Interviewer: The target, dCMP deaminase, ends in a leucine, and our antibody Fv rests one of its loops against that very last residue. Numbering runs sequentially along each chain.

Here is the target: MKDKFINYYMDVAKRTALLSYAEKLKVGSIIVKEDRIISIGYNGTPSGFDNVAEYVLEDGSLKTKDETIHAEMNAISKLAKSSESGFGAVMFITHSPCIQCSKGIYSSGIKEVYYSQEYRDPSGLKFLEKCGIKVERVL

Here is the starting design: VH: QVQLVQSGAEVKKPGSSVKVSCKASGYTFESYAIHWVRQAPGQGLEWIGVIDPSNGTTAYNQKFKGRATITADKSTSTAYMELSSLRSEDTAVYYCARTPLRSRGSGGAGIVWGQGTLVTVSS VL: QIQLTQSPSSLSASVGDRVTITCSASSSVYYLYWYQQKPGKAPKAWIYKASNLASGVPSRFSGSGSGTDYTLTISSLQPEDFATYYCQQDYSGPATFGGGTKVEIK

How do the two meet?

Designer: Everything I describe is computed rather than measured, so read both structures and binding effects as predictions. Antibody residues carry a VH or VL label, and the rest belong to the target.

That leucine is L139, and VH V50, D52 and T57 in CDR-H2 gather around it. In CDR-H3, VH R102 forms a salt bridge with target D3, and VH R104 forms one with target E118. VL Y30 in CDR-L1 lies along target P122 and the helix after it, while VL Y91 in CDR-L3 sits against the loop carrying E118.

Interviewer: Is S to Y at position 103 of VH harmful or helpful?

Designer: Very harmful, the prediction suggests. This CDR-H3 serine only grazes target E136, and with tyrosine the model finds no reliable placement for the antibody. There may be too little room for a ring, though the contacts don't establish that. The serine stays.

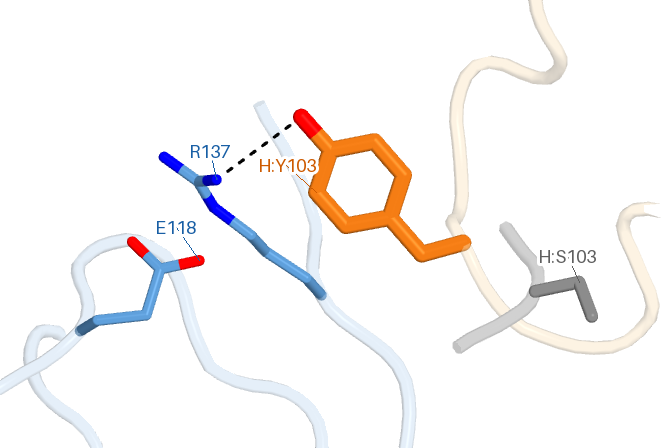
S to Y at position 103 of VH, with the old side chain gray, the new one orange, and target E118 and R137 blue. Each close-up shows one of several predicted models, with close polar atoms joined by dashes; only those that persist from model to model count as bonds in the text.

Interviewer: Is T to F at position 57 of VH tolerated without loss of affinity?

Designer: No, predicted affinity falls sharply, so the parent stands. The threonine rests against target L139. Phenylalanine might seem a natural partner for leucine, but this design has no convincing binding arrangement, perhaps because the ring is too bulky.

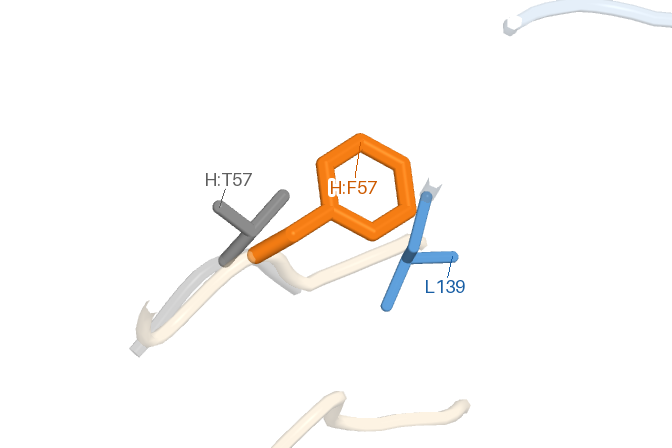
T to F at position 57 of VH, overlaid on the parent's pose beside target L139.

Interviewer: Could you check whether S to E at position 92 of VL gives the target a stronger partner than the parent?

Designer: No, a much weaker one is predicted, and it is dropped. The CDR-L3 serine brushes target E118, and with glutamate the modelled complex becomes uncertain. Repulsion between neighboring negative charges is a plausible cause.

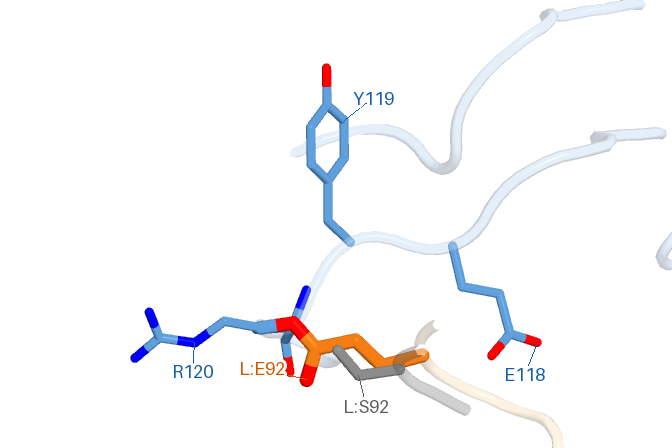
S to E at position 92 of VL, with target E118, Y119 and R120.

Interviewer: Does D to T at position 52 of VH help or hurt?

Designer: It hurts predicted binding, so aspartate remains. Aspartate sits against target L139, whereas the threonine design yields no dependable structure to inspect. Branching close to the backbone may fit this spot poorly.

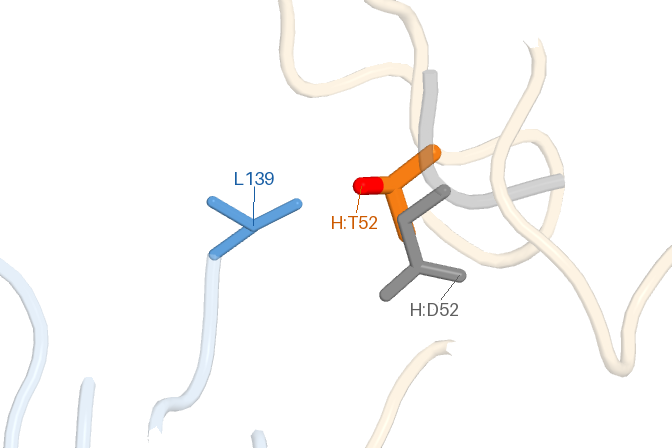
D to T at position 52 of VH, beside target L139.

Interviewer: Does affinity survive T to N at position 57 of VH?

Designer: Yes, and it is even predicted to improve greatly. Asparagine keeps threonine's contact with target L139 and adds a hydrogen bond to that residue's backbone. Nearby, VH N55 now meets target N7 and hydrogen-bonds to it. A small amide seems to suit the chain's end and may settle the surrounding loop. This design becomes the parent.

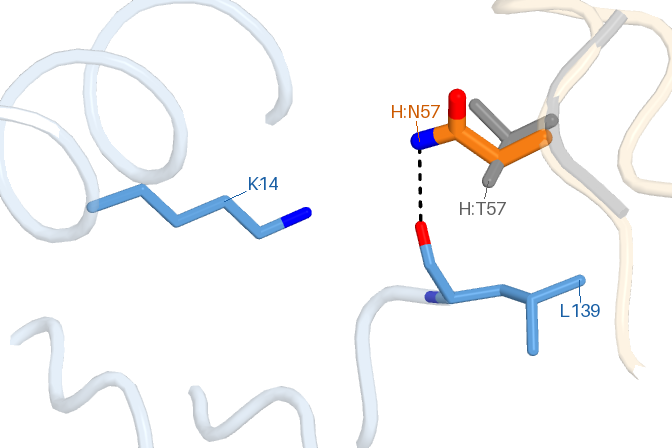
T to N at position 57 of VH, with target K14 and L139.

Interviewer: Does S to T at position 54 of VH make a stronger partner?

Designer: Yes, a stronger one in the model, and the mutation carries forward. Both side chains hydrogen-bond to N7 in the target's first helix, but threonine also leans against target D3. Its extra methyl group probably adds packing while the hydroxyl keeps its job.

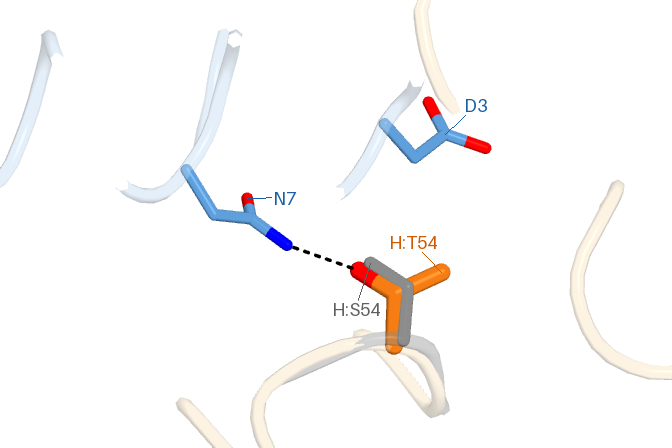
S to T at position 54 of VH, with target D3 and N7.

Interviewer: Is Y to F at position 30 of VL harmful or helpful?

Designer: Neither, by the prediction, so tyrosine stays. The ring still lies across target P122, L125, K126 and E129. Removing the hydroxyl removes its hydrogen bond to E129, while VL Y31 gains packing against that glutamate. The ring appears to matter more than its hydroxyl.

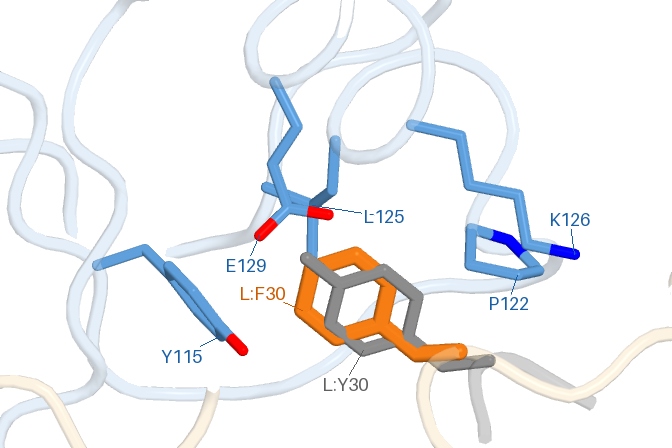
Y to F at position 30 of VL, with target P122, L125, K126 and E129.

Interviewer: Is N to Q at position 55 of VH tolerated?

Designer: No, a great deal of predicted affinity is lost. Glutamine still touches target N7 but lacks asparagine's hydrogen bond to it, and VH T54 loses contact with target D3. The extra methylene probably carries the amide out of position. The parent keeps asparagine.

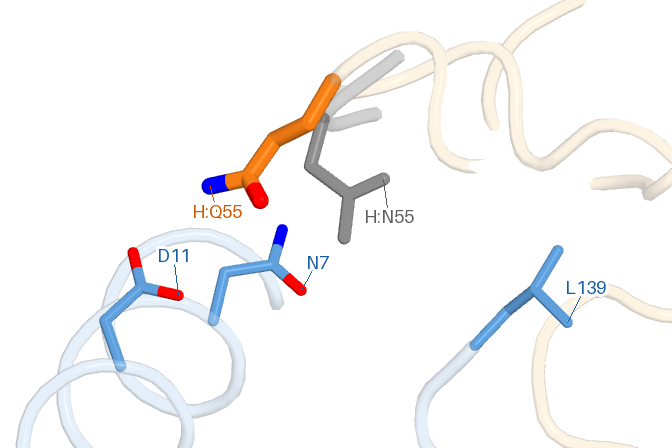
N to Q at position 55 of VH, with target N7, D11 and L139.

Interviewer: Could you check whether R to I at position 102 of VH gives a stronger partner?

Designer: No, the model makes it far weaker, and it is set aside. Besides pairing with target D3, the arginine hydrogen-bonds to N7 and lies against the strand residues E136 and V138. Isoleucine has neither the reach nor the charge, which may be why no trustworthy complex emerges.

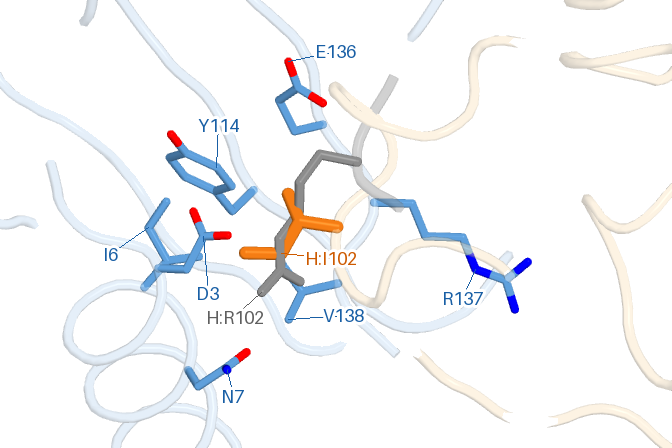
R to I at position 102 of VH, with target D3, N7, E136 and V138.

Interviewer: Is D to L at position 52 of VH helpful or harmful?

Designer: Severely harmful in the prediction, so the parent is unchanged. Aspartate's contact with target L139 gives way to an unresolved binding arrangement. Since threonine also does worse, aspartate may help shape CDR-H2, although its target contacts don't show that. A hydrophobic neighbor need not call for a hydrophobic side chain.

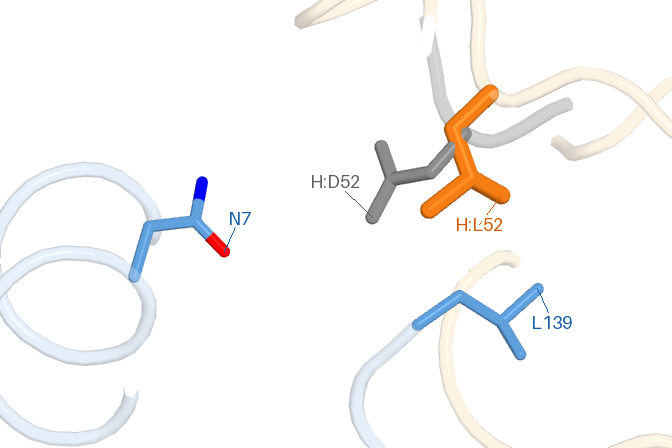
D to L at position 52 of VH, with target N7 and L139.

Interviewer: Is Y to M at position 91 of VL tolerated without loss of affinity?

Designer: Yes, with expected affinity about unchanged. Tyrosine hydrogen-bonds to target S96 and the backbone of Y119, R120 and D121, and nestles against E118, D121, P122 and L125. Of these, methionine keeps only the packing with E118 and P122. However, it and VL S92 gain backbone hydrogen bonds to target E118, which may compensate. With no clear gain, tyrosine stays.

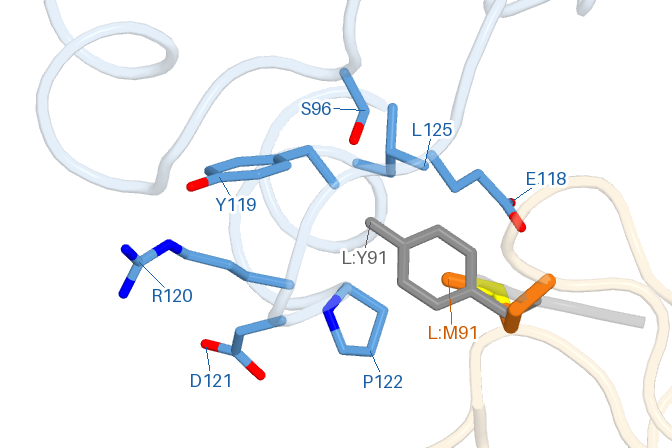
Y to M at position 91 of VL, with target S96, E118, D121, P122 and L125.

Interviewer: Does R to E at position 102 of VH give the target a stronger partner?

Designer: No, a far weaker one is expected, and arginine remains. The parent's salt bridge to target D3 is impossible with glutamate, and the model cannot place this design reliably. Repulsion may contribute, but uncharged isoleucine also fares badly, so losing arginine's contacts could be enough.

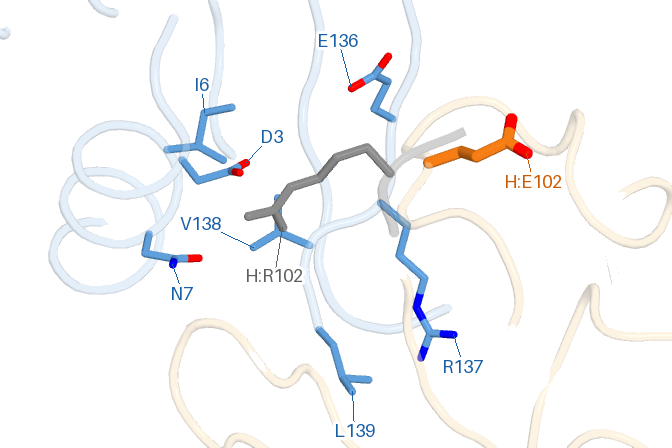
R to E at position 102 of VH, overlaid on the parent's pose with target D3, N7, E136 and V138.

Interviewer: Is G to L at position 93 of VL harmful or helpful?

Designer: Helpful, according to the model, and this design becomes the parent. Glycine has no consistent target contact, while leucine rests against target R137 and makes a backbone hydrogen bond to E118. VL D90 and Y91 also gain backbone hydrogen bonds to R137. Meanwhile, VH R104 loses its salt bridge with E118 but no longer sits near R137's like charge. The benefit may come from this whole rearrangement.

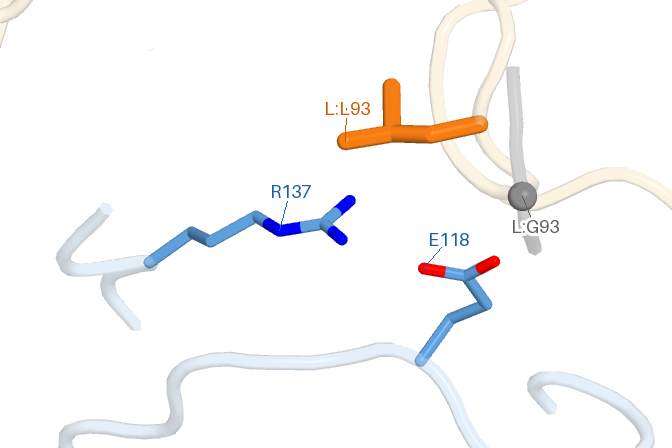
G to L at position 93 of VL, with target E118 and R137.

Interviewer: Does affinity hold with A to I at position 59 of VH?

Designer: Yes, it is predicted to stay about level. Alanine and isoleucine both merely skim target L139, so the added bulk seems to find nothing useful to do. Alanine is retained.

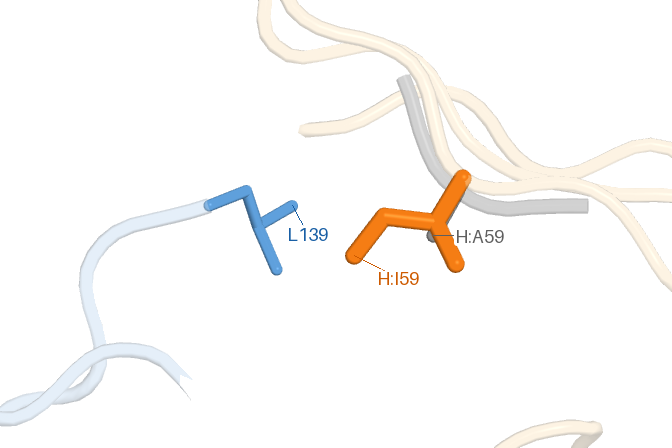
A to I at position 59 of VH, beside target L139.

Interviewer: Could you check whether N to D at position 57 of VH makes a stronger partner than the parent?

Designer: No, it is computed to be weaker, so asparagine stays. Aspartate loses the hydrogen bond to target L139's backbone and hardly reaches that residue. VH D52 also parts from L139, and VH N55 loses its hold on target N7. The shape is similar, but a carboxylate cannot donate a hydrogen bond as an amide does, which likely explains the difference.

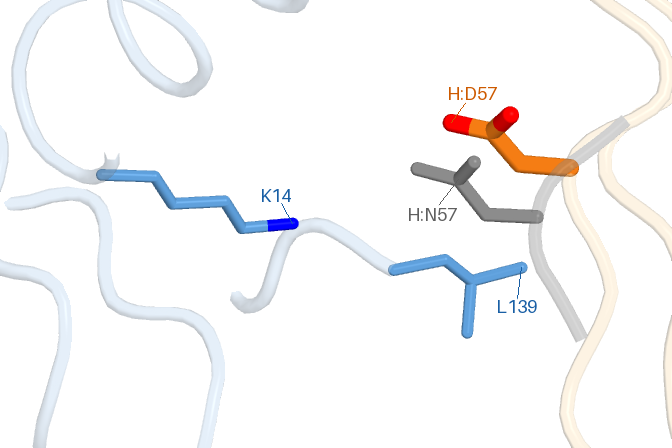
N to D at position 57 of VH, with target K14 and L139.

Interviewer: Does T to M at position 54 of VH help or hurt?

Designer: Neither, as modelled, and threonine remains. Methionine keeps the contact with target D3 but gives up the hydrogen bond to N7. Serine has that bond without the packing and does worse than threonine, so reaching D3 looks more valuable here.

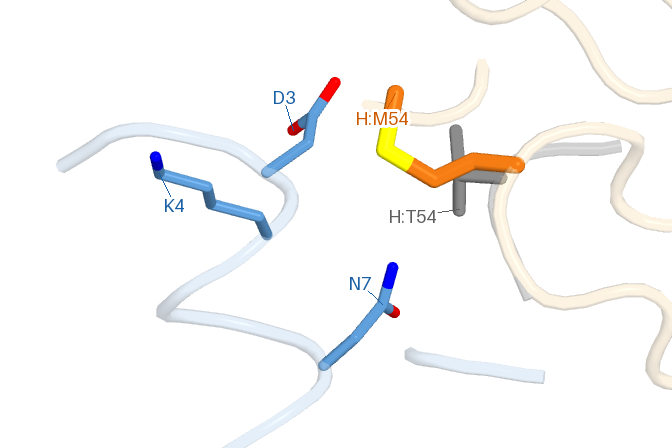
T to M at position 54 of VH, with target D3, K4 and N7.

Interviewer: Is S to H at position 92 of VL tolerated?

Designer: Yes, with predicted affinity much the same, so the parent stands. Serine now sits against target E118, while histidine only brushes E118 and R120. That hints that glutamate's trouble here is charge more than size, though those designs have different parents.

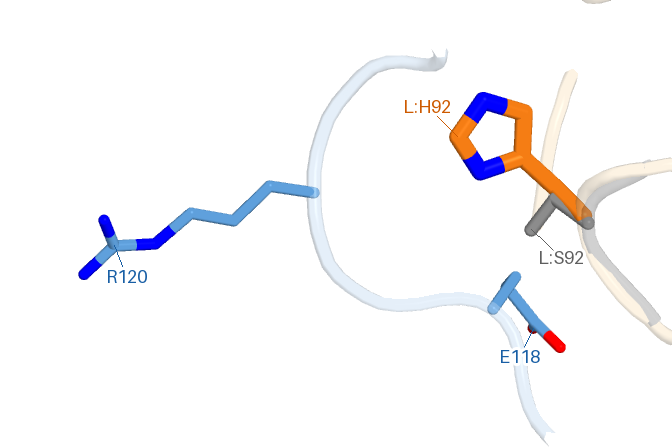
S to H at position 92 of VL, with target E118 and R120.

Interviewer: Which design comes out best overall?

Designer: The one combining T to N at position 57 of VH, S to T at position 54 of VH, and G to L at position 93 of VL. It is predicted to bind far better than the start, and its interface is modelled with confidence.

Its sequence is: VH: QVQLVQSGAEVKKPGSSVKVSCKASGYTFESYAIHWVRQAPGQGLEWIGVIDPTNGNTAYNQKFKGRATITADKSTSTAYMELSSLRSEDTAVYYCARTPLRSRGSGGAGIVWGQGTLVTVSS VL: QIQLTQSPSSLSASVGDRVTITCSASSSVYYLYWYQQKPGKAPKAWIYKASNLASGVPSRFSGSGSGTDYTLTISSLQPEDFATYYCQQDYSLPATFGGGTKVEIK

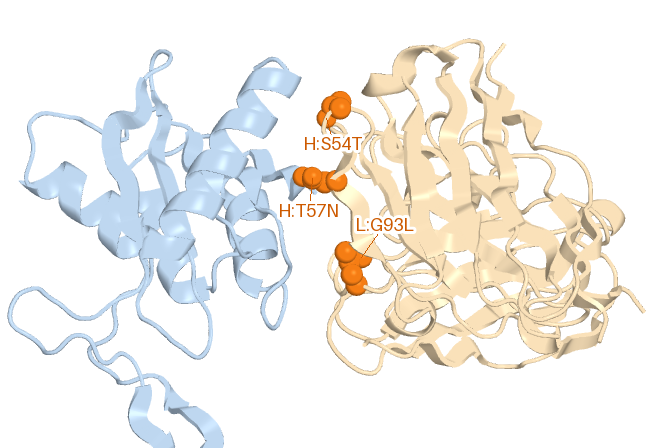
The whole final complex, with the target pale blue, the binder pale orange, and side chains that differ from the start as orange spheres.

Interviewer: So what does this target want from a binder?

Designer: The predictions favor short polar side chains in CDR-H2: aspartate at VH 52 against target L139, asparagine at VH 57 for that residue's backbone, and asparagine at VH 55 for target N7. They also favor something at VH 54 that reaches target D3, such as threonine or methionine, and arginine at VH 102 to pair with D3's charge.

On VL, they favor leucine at 93 against target R137. Either tyrosine or phenylalanine serves at VL 30 along the helix, and tyrosine or methionine at VL 91 against the E118 loop. Extra bulk at VH 59 or VL 92 brings no predicted gain.

They argue against acidic residues at VH 57, VH 102 and VL 92, large rings at VH 57 and VH 103, a longer amide at VH 55, and trading the charged side chains at VH 52 or VH 102 for hydrophobic ones.